Nanobody mutations against a GIY-YIG domain-containing protein

The target, a GIY-YIG domain-containing protein from a marine sediment metagenome: MREKTFKNSPKGRSELPSRAGEYILLGKFGNEVYKGRTDNFRRKIKEHHYDKSKIFSYIKIKYGKEYNNDN

The starting nanobody: QVQLQESGGGLVQPGGSLRLSCAASGSISGISAVGWYRQTPGNQRELVATIIDNGLTFYADSLKGRFTISRENAENTVYLQMNSLKPEDTAIYYCKYTVTDFGRPSRDYWGQGTQVTVSS

The site spans several target strands, rich in lysine and glutamate, and the target's K28–E32 loop. The nanobody's CDR1 meets target G30, CDR2 lies against target T5, K7, F29, Y58 and K60, and CDR3 reaches target E22–I24, E32, K35 and K60–K62. Numbering is sequential along each chain, not by an antibody scheme.

All structures and effects here are computed predictions, and no binding has been measured. Each variant is compared with the template, the best design so far.

1. What does N54H+R104D do to the starting design? Result: It is predicted to impair binding. N54 in CDR2 and R104 in CDR3 hydrogen-bond to target T5 and K35 respectively. The variant cannot be placed reliably, and neither mutation can be singled out.

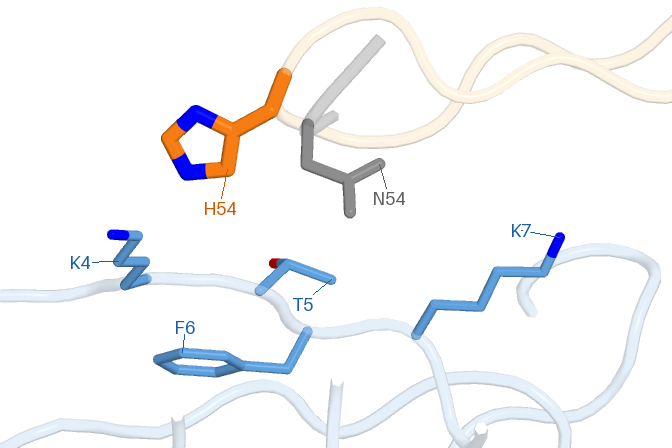
N54H beside target T5, F6 and K7, with the old side chain gray, the new one orange and target residues blue. Each close-up shows one of several predicted models, with close polar atoms joined by dashes; the text follows the consensus of the predictions, so the two can differ.

2. How does I31E+F102N fare? Result: It comes out far behind in the prediction. I31 in CDR1 only grazes target K60, whereas F102 in CDR3 nestles among target E3, E22–I24 and K60–K62. No dependable pose emerges, but losing the ring is the likelier cause.

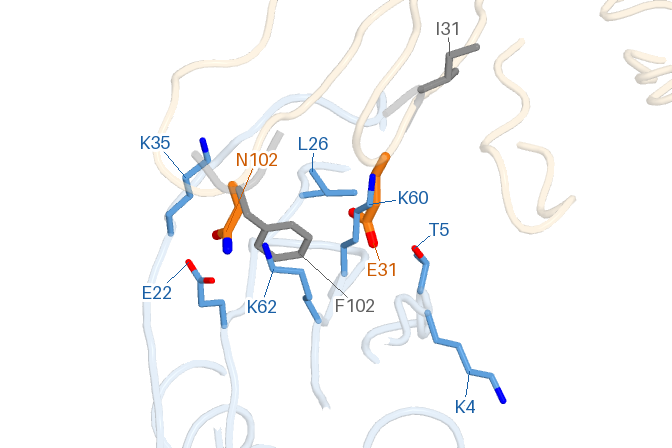
I31E+F102N overlaid on the template's pose, near target E22, K60 and K62.

3. What about I31V+F58V? Result: It is predicted to improve binding and becomes the template. V31 still grazes target K60, and V58 in CDR2 keeps the ring's contacts with target K28 and F29, while binder T50 eases off F29. These contacts do not explain the gain.

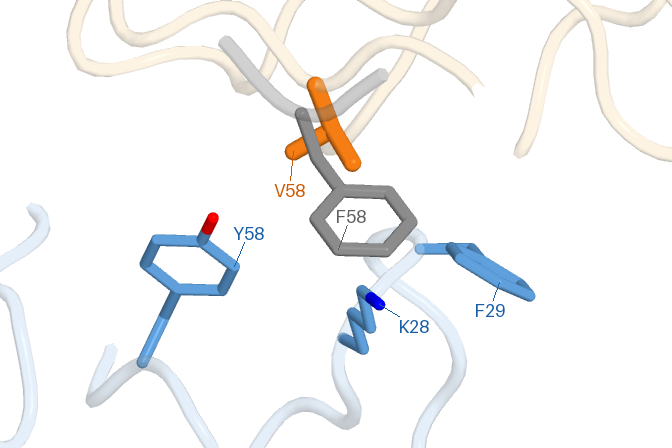
F58V beside target K28, F29 and Y58.

4. Does S32L+S106Y help or hurt? Result: It is expected to hurt greatly. Leucine cannot make S32's hydrogen bond to the target G30 backbone. In CDR3, Y106 rests on target N31 and E32 but drops serine's hydrogen bond to E32, and T100 loses its backbone bond to target K60. The lost bonds may outweigh the added packing.

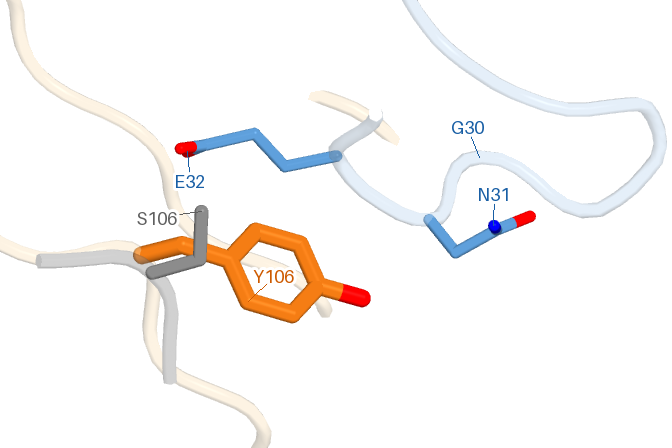
S106Y beside target G30, N31 and E32.

5. What follows from F102P+S106A? Result: A much weaker binder is expected, with no reliable pose. Proline probably cannot fill the ring's place around target I24, and it constrains the loop. Alanine also lacks the hydroxyl that bonds to target E32.

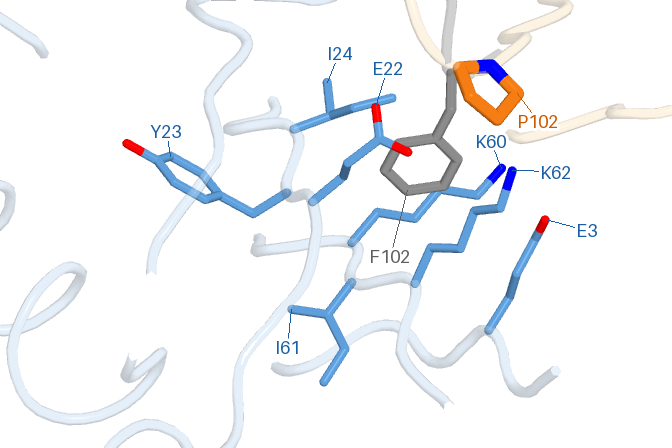
F102P overlaid on the template's pose, near target E22, I24 and K60.

6. How does V58P+D101Y compare? Result: It comes out behind in the prediction. P58 gives up target K28 and F29, and binder D53 loses its salt bridge to target K60. Y101 keeps the backbone bond to target K35 and removes a negative charge near target E3, apparently too little to compensate.

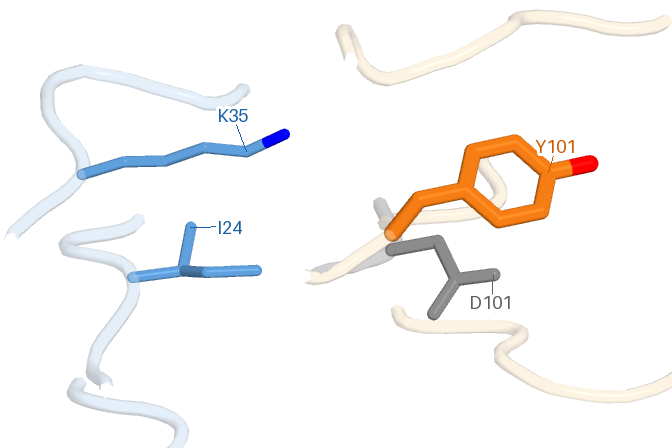
D101Y beside target I24 and K35.

7. What is the effect of T50V+T100M? Result: It is predicted to impair binding. V50 in CDR2 sits more firmly on target F29, and M100 in CDR3 still touches target I24, L26 and E32. However, hydrogen bonds from position 100 to target K60 and from S32 to target G30 disappear, a plausible cost.

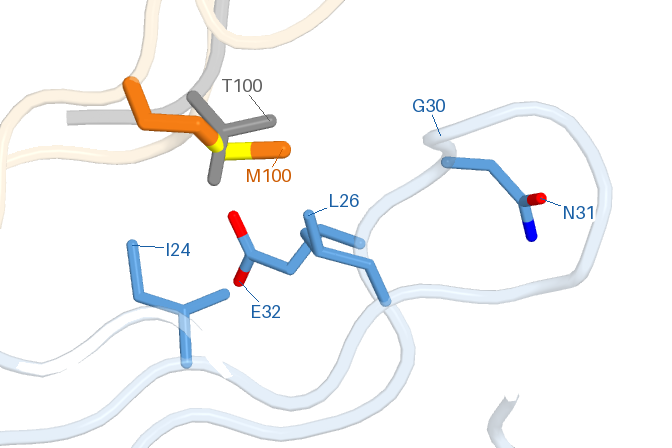
T100M beside target I24, L26 and E32.

8. How does L56D+G103R fare? Result: It comes out ahead in the prediction and becomes the template. Where leucine merely leans on target K7, D56 in CDR2 forms a salt bridge with it and hydrogen-bonds to target Y58. R103 in CDR3 pairs with target E22, where glycine has no steady partner. Matching charges probably helps, though this variant cannot divide the credit.

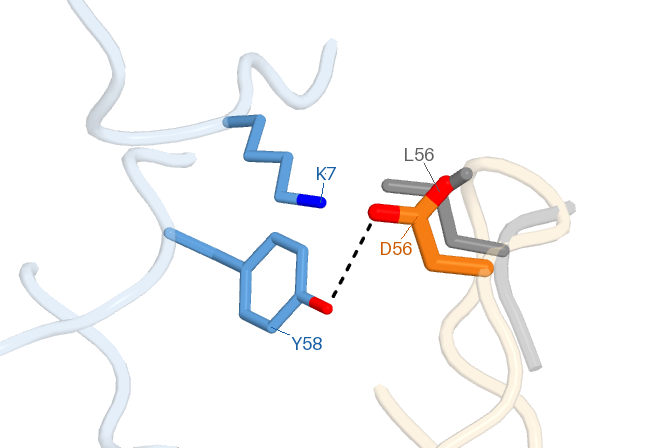
L56D beside target K7 and Y58.

9. What does I52L+T98I do? Result: Predicted binding is about unchanged, so the template stays. L52 in CDR2 keeps target Y58 but loses target F29, while I98 in CDR3 turns a glancing contact with target G30 into packing. The changes may cancel, or both may be minor.

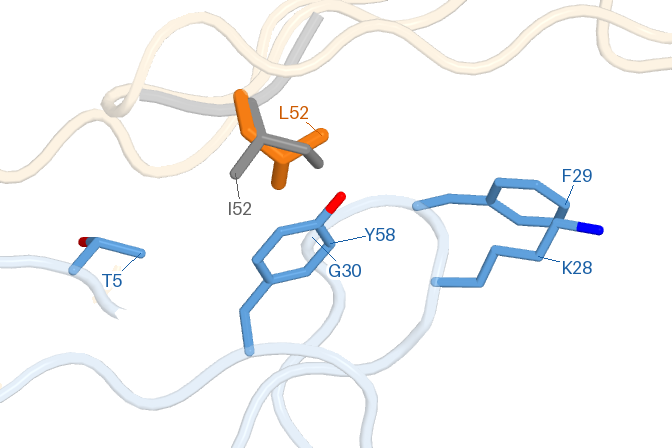
I52L beside target T5, F29 and Y58.

10. What about R103S+D108N? Result: It comes out level in the prediction and is not kept. Position 108 in CDR3 has no steady partner either way. Serine drops the bridge to target E22 but also removes a positive charge near target R37 and K62. This suggests that L56D supplies most of variant 8's gain.

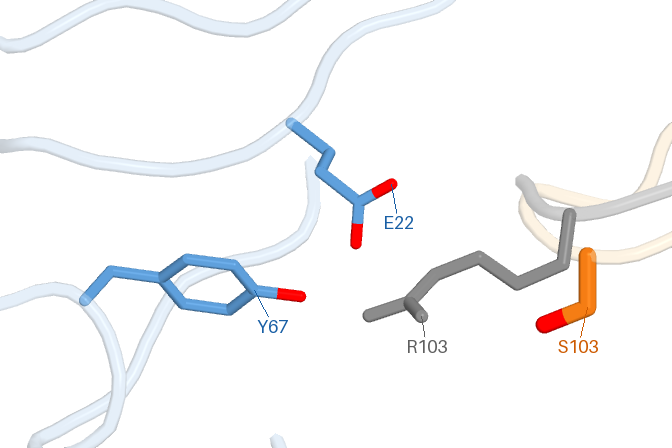
R103S beside target E22 and Y67.

11. Does S32G+N54G help or hurt? Result: It is expected to hurt. The glycines abandon S32's contacts with target L26 and G30 and N54's with target T5 and Y58, and may loosen both loops. New hydrogen bonds from binder S106 to target E32 do not appear to make up for this.

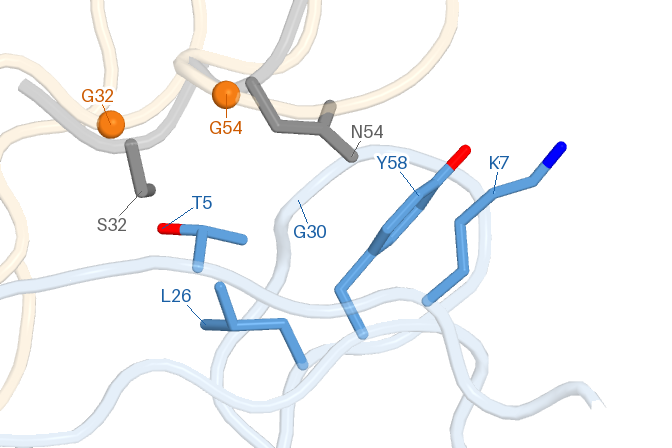
S32G+N54G beside target T5, L26, G30 and Y58.

12. How does N54L+P105W compare? Result: It falls far behind in the prediction, without a trustworthy pose. Leucine replaces a polar side chain against target T5 and Y58. P105 only brushes target K35, but may hold CDR3 in shape. Either change could be responsible.

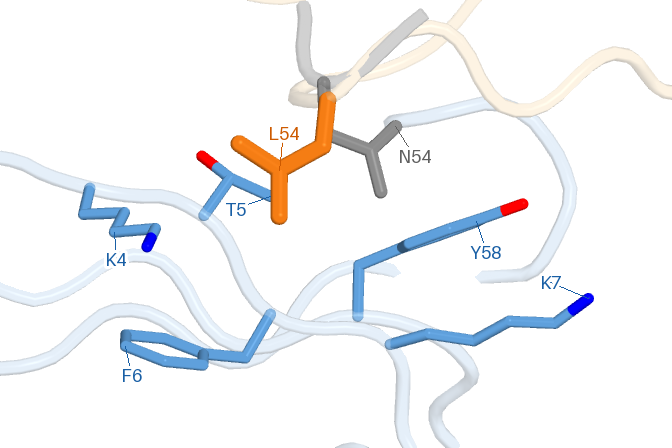
N54L overlaid on the template's pose, near target T5, K7 and Y58.

13. What follows from I52F+N54D? Result: It is predicted to impair binding severely. No convincing complex emerges, so explanations are tentative. Phenylalanine may crowd I52's space by target F29 and Y58, while D54 adds a negative charge amid binder D53 and D56.

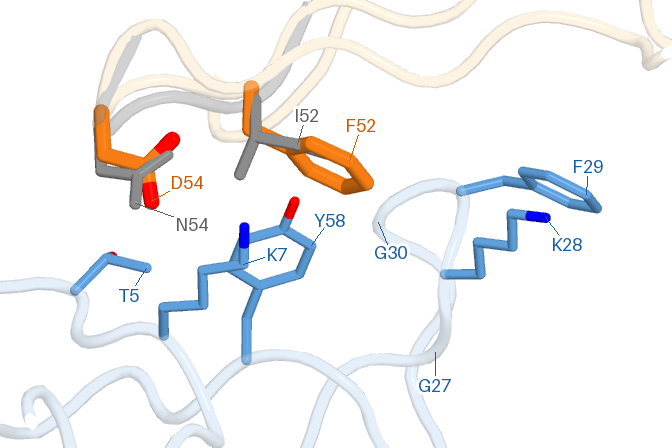
I52F+N54D overlaid on the template's pose, near target T5, F29 and Y58.

14. What is the effect of D56V+S106N? Result: A weaker binder is expected. Valine still touches target Y58 but can neither hydrogen-bond to it nor pair with target K7. N106 rests on target E32 as serine does, which points to the lost aspartate.

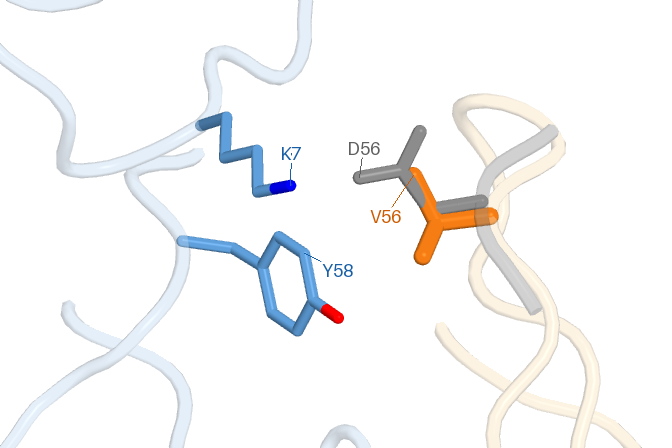
D56V beside target K7 and Y58.

15. How does D53L+P105Y fare? Result: It is expected to hurt badly, and its placement is uncertain. Leucine cannot reproduce D53's hydrogen bond to target T5 or salt bridge to target K60. Replacing the proline near target K35 may also contribute.

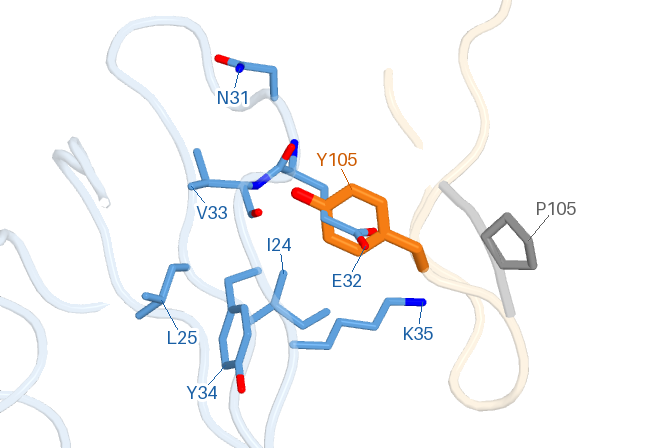
P105Y overlaid on the template's pose, near target E32, Y34 and K35.

16. What does T98I+F102Y do? Result: It is expected to be a stronger binder and becomes the template. Y102 keeps the ring's packing and adds hydrogen bonds to target E3 and the target I61 backbone, while I98 settles against target G30. Since T98I brings no net gain in variant 9, the new hydroxyl is the likelier reason, though it is not tested alone.

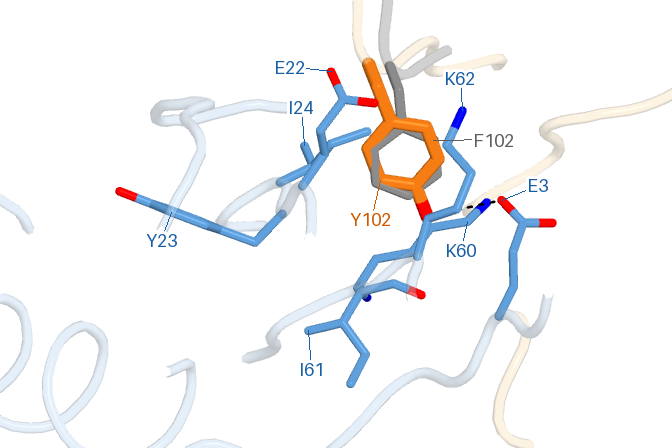
F102Y among target E3, E22, I24 and I61.

17. What about N54Y+R103T? Result: It comes out far behind in the prediction. Y54 adds contacts with target F6 and K7, but neighbouring D53 loses its salt bridge to target K60. T103 loses the bridge to target E22. Variant 10 tolerates that second loss, so suspicion falls on the bulky tyrosine.

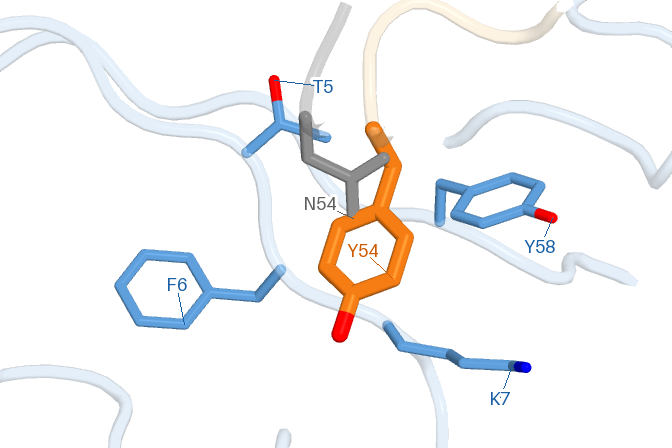
N54Y beside target T5, F6, K7 and Y58.

18. Does D56M+Y102Q help or hurt? Result: It is expected to hurt. Methionine lies against target K7 and Y58 without aspartate's polar bonds. Glutamine touches target E22 and bonds to the target Y23 backbone, but gives up the ring's other contacts. Both losses may matter.

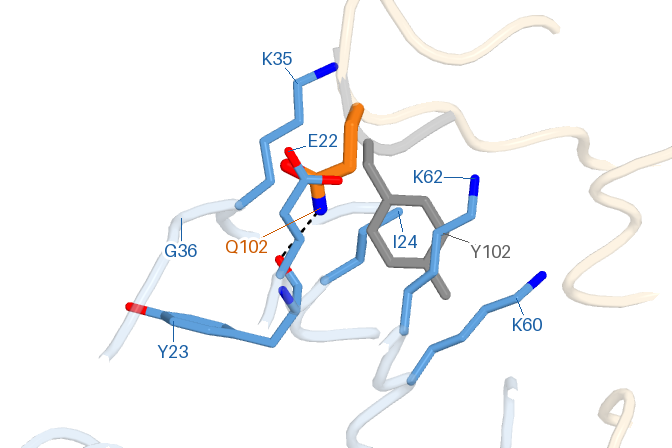
Y102Q among target E22, Y23, I24 and K62.

19. How does I52P+D53Y compare? Result: It is predicted to impair binding sharply, leaving no credible pose. Proline may distort CDR2 where I52 meets target Y58, and tyrosine lacks the charge that pairs D53 with target K60.

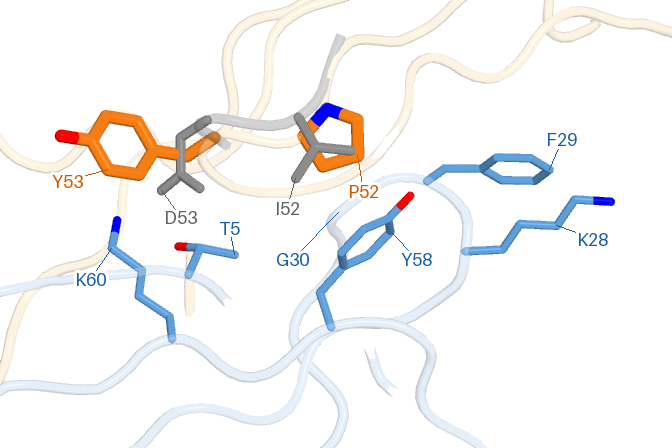
I52P+D53Y overlaid on the template's pose, near target T5, Y58 and K60.

The best design is variant 16, which carries I31V+L56D+F58V+T98I+F102Y+G103R. It comes out far ahead of the start in the prediction, with a confidently modelled interface.

Its sequence: QVQLQESGGGLVQPGGSLRLSCAASGSISGVSAVGWYRQTPGNQRELVATIIDNGDTVYADSLKGRFTISRENAENTVYLQMNSLKPEDTAIYYCKYIVTDYRRPSRDYWGQGTQVTVSS

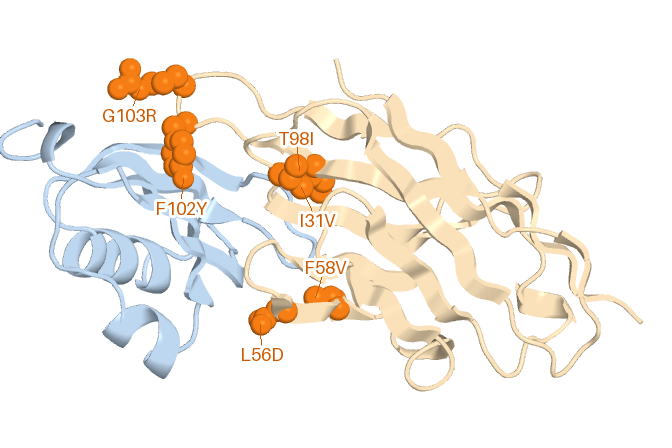
The final complex, with the target pale blue, the binder pale orange and side chains that differ from the start as orange spheres.

For this target, the predictions favor an aromatic ring at binder position 102, preferably tyrosine, which packs around target I24 and bonds to target E3 and I61. In CDR2 they favor aspartates at 53 and 56, facing target K60 and K7, with asparagine retained at 54 and moderate aliphatic side chains at 52 and 58. Serine suits position 32, where it bonds to the target's loop backbone. Position 98 accepts threonine or isoleucine, and 103 arginine or serine.

The predictions argue against removing the ring at 102, neutralizing either aspartate, adding bulk at 32, 52 or 54, putting proline at contact positions, or replacing P105 with an aromatic residue. Because the mutations come in pairs, each preference is an inference, but trading polar bonds for extra packing repeatedly comes out behind.